# Minibinder design against archaeal ribosomal protein uL11

The target was the archaeal large ribosomal subunit protein uL11.

Target sequence: MKKKGDNMADTVEVLVEGGKATPGQPLGPALGPLGVNIPQIVGAINEKTKAFDGMKVPVKIIIDKDKNFEIKVGTPPTSSLVTKELGIEKGSGSTKADKVGDLKIEQVVKIAQMKGDSLMGKDVKMRSLEVIGTCDSMGVTIDGKEPRAIRKDILDGAYDQAFVE

Starting binder sequence: SDELEREFRAINRFLAAALELELDEEEFVRKFRRYFRDSRRLLRRLEREGREKLYRMVKEHYDLYREYYREELEEYRRERRRQ

The two are predicted to dock like this:
Amino acid sequence: MKKKGDNMADTVEVLVEGGKATPGQPLGPALGPLGVNIPQIVGAINEKTKAFDGMKVPVKIIIDKDKNFEIKVGTPPTSSLVTKELGIEKGSGSTKADKVGDLKIEQVVKIAQMKGDSLMGKDVKMRSLEVIGTCDSMGVTIDGKEPRAIRKDILDGAYDQAFVE
Amino acid sequence: SDELEREFRAINRFLAAALELELDEEEFVRKFRRYFRDSRRLLRRLEREGREKLYRMVKEHYDLYREYYREELEEYRRERRRQ
Repeated sequence: MKKKGDNMADTVEVLVEGGKATPGQPLGPALGPLGVNIPQIVGAINEKTKAFDGMKVPVKIIIDKDKNFEIKVGTPPTSSLVTKELGIEKGSGSTKADKVGDLKIEQVVKIAQMKGDSLMGKDVKMRSLEVIGTCDSMGVTIDGKEPRAIRKDILDGAYDQAFVE
Repeated sequence: SDELEREFRAINRFLAAALELELDEEEFVRKFRRYFRDSRRLLRRLEREGREKLYRMVKEHYDLYREYYREELEEYRRERRRQ
């Protein structure tokens, strides 16, 4: 369905490496035909994403009919935050899927806090369970335990101390 | 939109299309030389006609791409000179 009420707006959605957006691909080809100020957009993306150095960050660029722009920066995918905490480079993870790694529960909580409202859980404990679900699909253990096992222990209250301030 | 603004958009479309292609080094340099030449010609027209806002936008694009691809263009020139 065509976007209503905000007619004439163009939207470009890309993943960029934080702080390292360039006028080459993919931004140049995506933005060039729109007649927008590419230097300003690239600069604004880099300023807004420099806190995410080393991570792919989703960025939405909203362009109105007057060629003004708004940049909305998403949080990195949970899987990217997990690989960063493990110290695994993105390109090598697929060949080593069987031995991806182990996180401490404290690192899971850290990721949950960084994701914040991007996750569905209402508190840090429930958000940590969401992160553990991602770890499960990635082959990552927590405190040496399988994700399904530690999830059960968390729901039973065995790790409540980890979710306290 | 006026003729000069349309020319700027045509130049941007040319570059966008070139950036999507897998070009060899010689073709890449040729496309960028055309982009820079067309941009310089447009800048001279914009300056003569007092189009300060559009001039600044075209100049910013020109400078951005010239700097971003500086090393590739200089490396190509060095390789040709040694042949």

All structures and binding outcomes here were computed rather than measured.

## 1. E60D

Applied to the starting design, E60D was predicted to favor binding. On binder helix 3, both Glu60 and Asp60 lay against the target's Pro39. The replacement kept the negative charge on a shorter, less flexible side chain, but no new contact explained the gain. This mutant became the current lead.

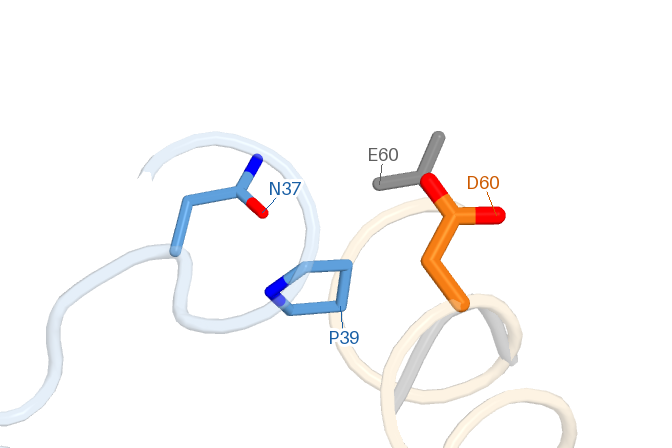
E60D near target Asn37 and Pro39, with the old side chain in gray, the new one in orange and target residues in blue. Dashes in these pictures mark polar contacts in a single prediction; some don't hold up in repeat predictions, and the text doesn't count them.

## 2. L19V + H61Y

The L19V + H61Y mutant was predicted to bind far more weakly than the current lead, and could not be reliably placed on the target. Leu19, on binder helix 1, had touched target Pro29 and made a backbone hydrogen bond to Gln25. Binder His61 had hydrogen-bonded to the target backbone at Val36 and Ile38. Tyrosine may have been too long for that site, though the shorter reach of Val19 could also have mattered.

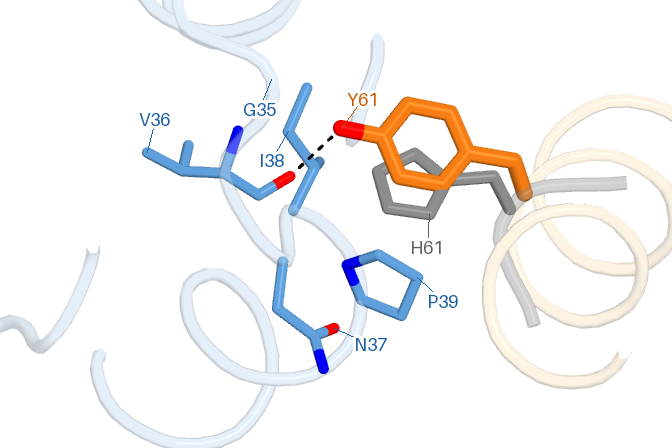
H61Y beside the target stretch from Gly35 to Pro39.

## 3. L64Q

For L64Q, the computed result was a loss in binding relative to the current lead. Like Leu64, the binder's Gln64 touched target Pro23 and Pro39, and it also reached Val42. However, binder Ala16 left target Pro29 and Pro33, and binder Tyr68 lost its hydrogen bond to target Thr22. A polar amide was probably a poor match for the nonpolar proline rings.

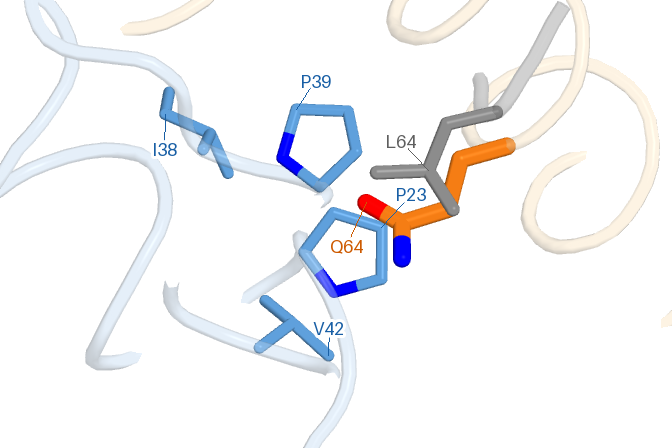
L64Q with target Pro23, Ile38, Pro39 and Val42.

## 4. N12V + Y68I

Applied to the current lead, N12V + Y68I was predicted to strongly disfavor binding, and no dependable binding arrangement emerged. Asn12, on binder helix 1, had rested on target Gly32. Tyr68, on helix 3, had covered target Thr22 and Pro23 and hydrogen-bonded to the threonine. Both new side chains were nonpolar and branched close to the backbone, which can be awkward in a snug site, but their effects could not be separated.

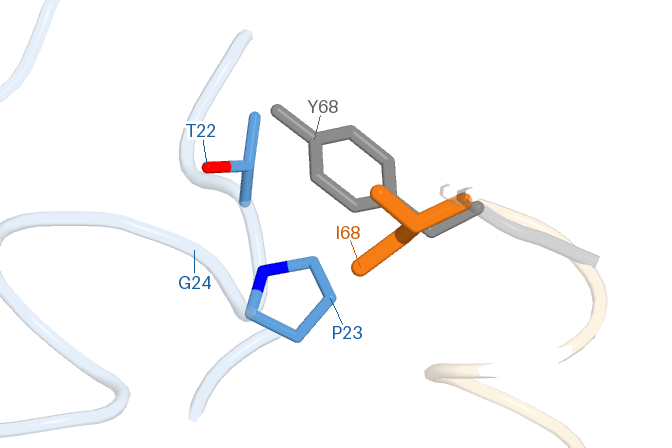
Y68I near target Thr22, Pro23 and Gly24, with the mutant superimposed on the earlier design's pose.

## 5. Y68S

The Y68S mutant and the current lead were predicted to bind about equally well. Binder Ser68 still touched target Pro23 but gave up the tyrosine's packing and hydrogen bond with Thr22. Those contacts thus appeared dispensable, and their loss alone was unlikely to explain the previous mutant's result. The lead kept Tyr68.

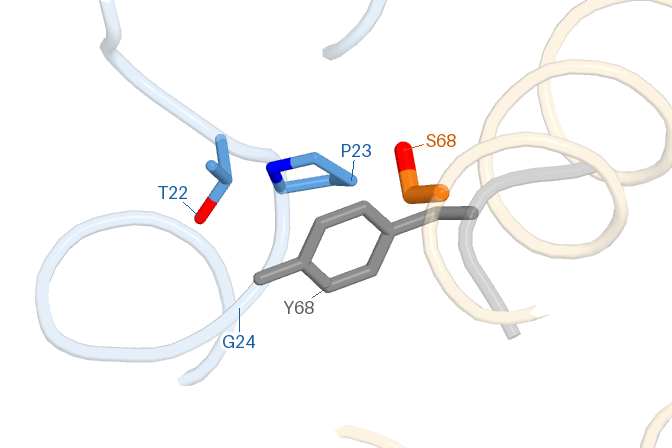
Y68S beside target Thr22, Pro23 and Gly24.

## 6. M57K + H61N

For M57K + H61N, predicted binding was roughly at parity with the current lead. Binder Met57 had touched target Asn37, whereas Lys57 spread over Gly35 to Asn37 and hydrogen-bonded to the Gly35 backbone. Binder Asn61 preserved histidine's hydrogen bonds to the target backbone at Val36 and Ile38, but no longer packed against Asn37 or Pro39.

Elsewhere, binder Phe8 met target Gly35, binder Asn12 hydrogen-bonded to the target's Gly32 backbone, and binder Asp60 did so to target Asn37. These additions brought no clear net benefit, and the mutant was not adopted.

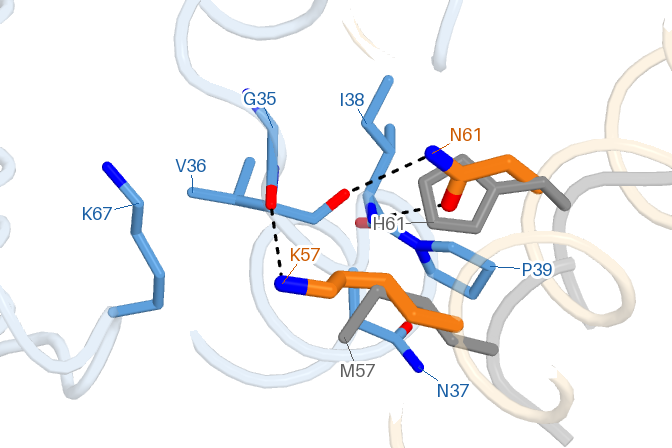
M57K + H61N with target Gly35 to Pro39 and Lys67.

## 7. N12S + H61I

Applied to the current lead, N12S + H61I was predicted to disfavor binding heavily, leaving no trustworthy model of the complex. Serine shortened the binder side chain facing target Gly32. Isoleucine at binder position 61 had no polar group to hydrogen-bond with the target backbone at Val36 and Ile38, as histidine and asparagine had. That was a plausible cause, although neither replacement was tested alone.

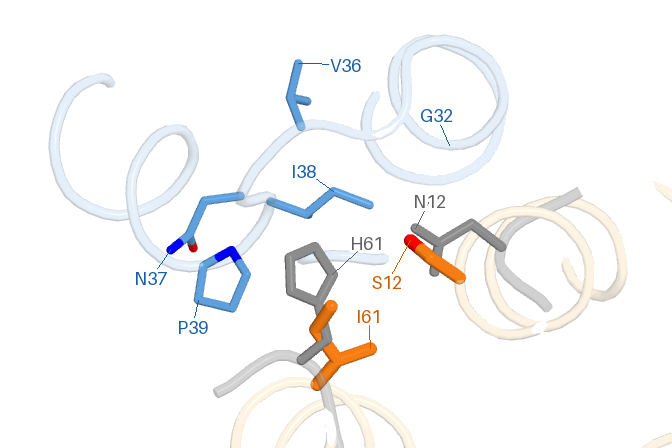
N12S + H61I with target Gly32 and Val36 to Pro39.

## 8. A16L

The A16L mutant was expected to bind more weakly than the current lead. On binder helix 1, Ala16 had sat against Pro29 and Pro33 of a target helix, while Leu16 touched Gly28, Pro29 and Gly32. Binder Asn12, Arg13 and Leu19 lost their hold on target Gly32, Pro33 and Pro29, respectively. The larger side chain seemed to prop the helices apart at its neighbors' expense.

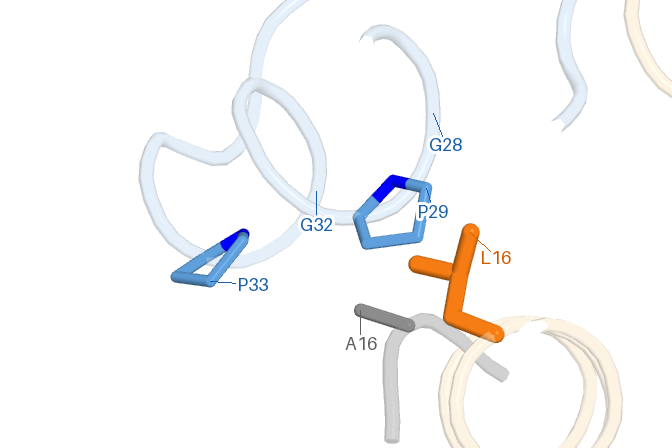
A16L against target Gly28, Pro29, Gly32 and Pro33.

## 9. A16L + L64T

For A16L + L64T, the prediction was a loss relative to the current lead. Binder Leu16 made the same contacts as it had alone, and Asn12 and Arg13 again came off the target helix. Binder Thr64 stayed on target Pro23 and Pro39, while binder His61 lost its hydrogen bond to the target's Val36 backbone. Since A16L was already unfavorable in the models, the pair said little about threonine except that it offered no rescue.

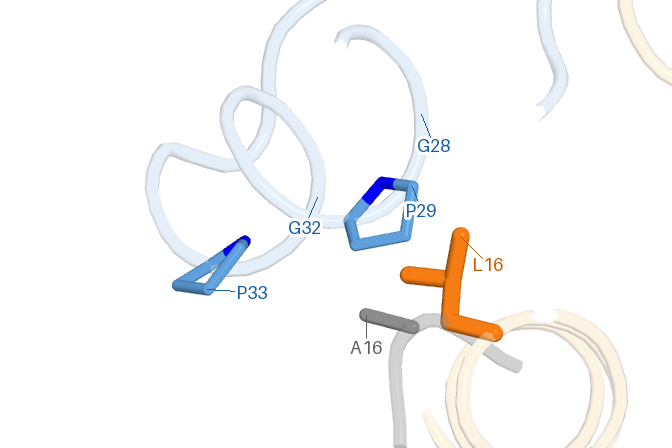
A16L, from the double mutant, with target Gly28, Pro29, Gly32 and Pro33.

## 10. R9Y + H61N

Applied to the current lead, R9Y + H61N was predicted to favor binding. Arg9, on binder helix 1, had touched target Gly35 and put a positive charge near target Lys67. The neutral Tyr9 hydrogen-bonded to that lysine and lay across Pro33, Leu34 and Gly35. Binder Asn61 retained the hydrogen bonds to the target backbone at Val36 and Ile38.

The extra contacts of binder Phe8, Asn12 and Asp60 seen with M57K + H61N returned, suggesting that they came with the shared asparagine. Relief of charge repulsion may have contributed to the gain, but R9Y was not tested alone. Both replacements were carried forward.

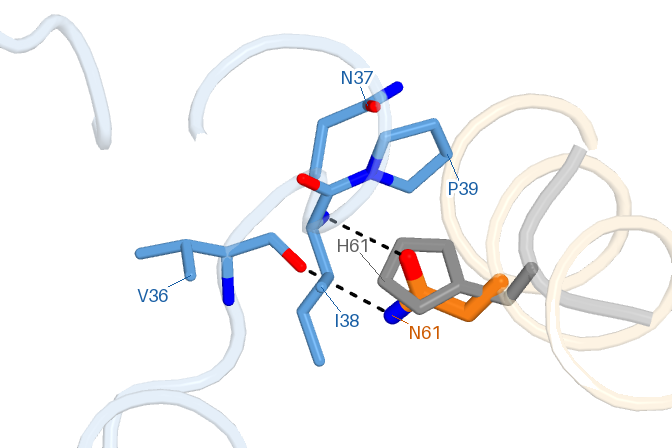
H61N beside target Val36, Asn37, Ile38 and Pro39.

## 11. F8L + A16V

The F8L + A16V mutant was modelled as a weaker binder than the current lead. Binder Leu8 had no lasting contact with the target, whereas Phe8 had reached Gly35. Binder Val16 added target Gly32 to alanine's proline contacts, but binder Tyr9 lost its packing along target Pro33 to Gly35. Extra bulk at position 16 may again have displaced helix 1, although losing the phenylalanine ring was also a possible cause.

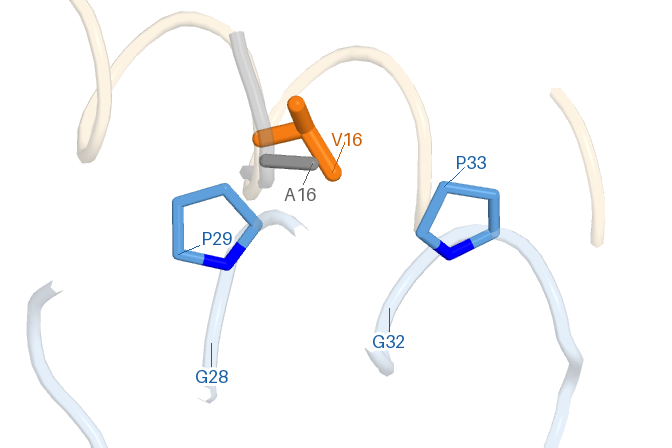
A16V facing target Gly28, Pro29, Gly32 and Pro33.

## 12. D60A + Y68N

For D60A + Y68N, the computed result was a large loss relative to the current lead. Binder Ala60 touched target Pro39 but lacked aspartate's hydrogen bond and packing with Asn37. Binder Asn68 kept target Pro23 and let go of Thr22. Serine had made the same concession with little effect, so suspicion fell on the missing aspartate, though that comparison involved an earlier lead and a different side chain.

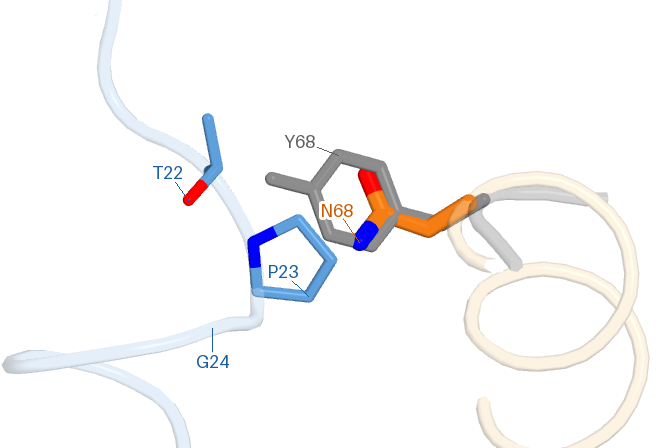
Y68N near target Thr22, Pro23 and Gly24.

## 13. N12G + V58A

Applied to the current lead, N12G + V58A was predicted to favor binding. Binder Asn12 had hydrogen-bonded to the target's Gly32 backbone, whereas Gly12 only grazed Gly32 and Pro33. Neither valine nor alanine at position 58, on binder helix 3, made sustained target contact. Binder Lys53 gained a hydrogen bond to the target's Asp66 backbone, while binder Tyr9 left target Pro33.

Trimming these side chains may have let the binder settle differently, but the contacts did not clearly explain the gain or assign it to either replacement. This mutant became the current lead.

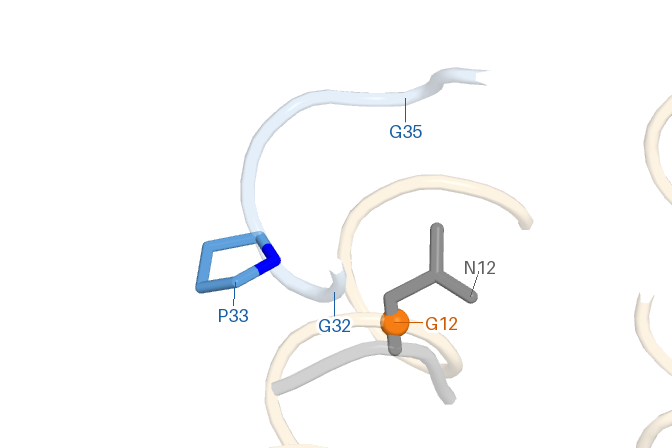
N12G opposite target Gly32, Pro33 and Gly35.

## 14. L19Y

The L19Y mutant and the current lead had about the same predicted affinity. Binder Tyr19 kept the target Pro29 contact and the backbone hydrogen bond to Gln25, and traded Gly28 for packing along the target loop at Gly24 and Gln25. Binder Glu20 and Lys53 lost touch with target Pro29 and Asp66, respectively. There was apparently room for a ring here but no net reward, and Leu19 stayed.

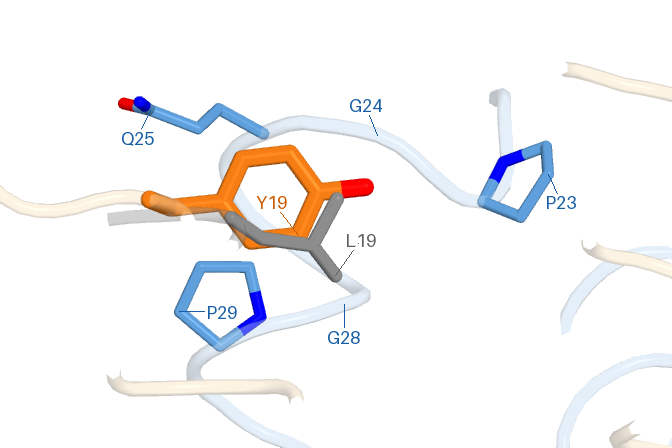
L19Y with target Pro23, Gly24, Gln25, Gly28 and Pro29.

## 15. R56K + Y65H

For R56K + Y65H, the prediction was a large loss relative to the current lead, with no credible docked structure. On binder helix 3, Arg56 had only brushed target Asn37, and lysine conserved its charge. Binder Tyr65 had packed against target Pro23 and Ile38 and hydrogen-bonded to the Pro23 backbone. Histidine's shorter reach made Y65H the likelier cause, though it was not isolated.

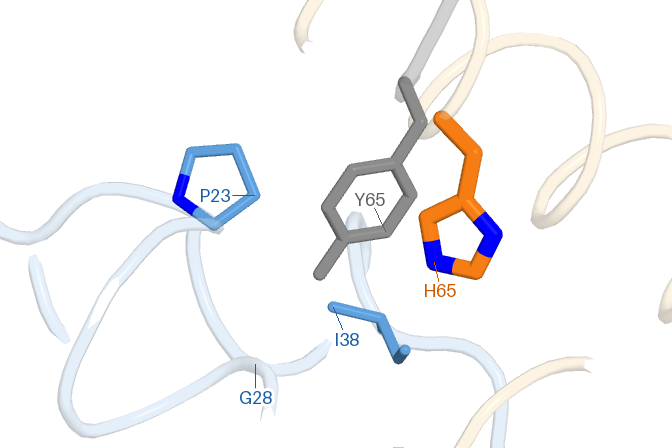
Y65H near target Pro23, Gly28 and Ile38, with the mutant superimposed on the earlier design's pose.

## 16. Y9I

Applied to the current lead, Y9I was predicted to be roughly binding-neutral. Binder Ile9 merely skimmed target Gly32, Pro33 and Gly35, giving up tyrosine's packing on Leu34 and hydrogen bond to Lys67. Avoiding a positive charge near that lysine may therefore have mattered more than bonding to it. Tyr9 was retained.

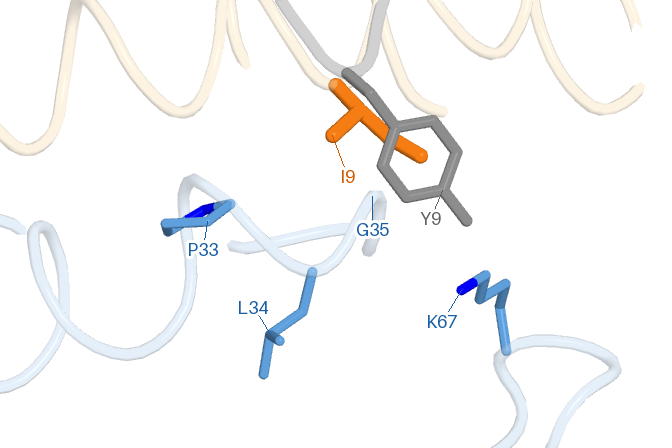
Y9I with target Pro33, Leu34, Gly35 and Lys67.

## The final design and what uL11 favored

The best design was mutant 13, carrying R9Y + N12G + V58A + E60D + H61N. It was predicted to bind far better than the starting design, with a confidently modelled interface.

Final binder sequence: SDELEREFYAIGRFLAAALELELDEEEFVRKFRRYFRDSRRLLRRLEREGREKLYRMAKDNYDLYREYYREELEEYRRERRRQ

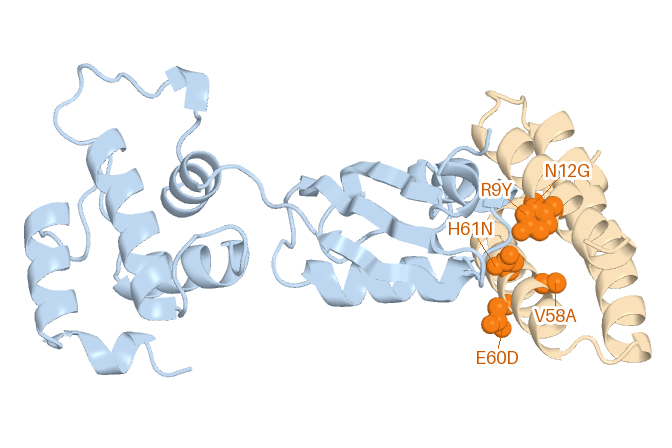
The final complex, with the target in pale blue, the binder in pale orange and side chains that differ from the start as orange spheres.

On binder helix 1, the predictions favored small residues facing the target helix from Gly28 to Pro33: alanine at 16 and, alongside V58A, glycine at 12. They favored an uncharged residue at 9, near target Lys67, where tyrosine and isoleucine performed alike. Binder Phe8 covered target Gly35, and position 19 accepted leucine or tyrosine against target Pro29.

On binder helix 3, the predictions favored a compact hydrogen-bond donor, asparagine or histidine, at 61 for the target backbone at Val36 and Ile38, with aspartate at 60 beside target Asn37. They also favored nonpolar Leu64 between target Pro23 and Pro39, and retaining Tyr65 for the Pro23 backbone. Tyr68 was more negotiable, since serine could stand in for it.

The clearest things to avoid, by prediction, were leucine's bulk at binder position 16 and a polar glutamine at 64. Tyrosine or isoleucine at 61, alanine at 60 and histidine at 65 also warranted caution, although each accompanied a large predicted loss only as part of a pair.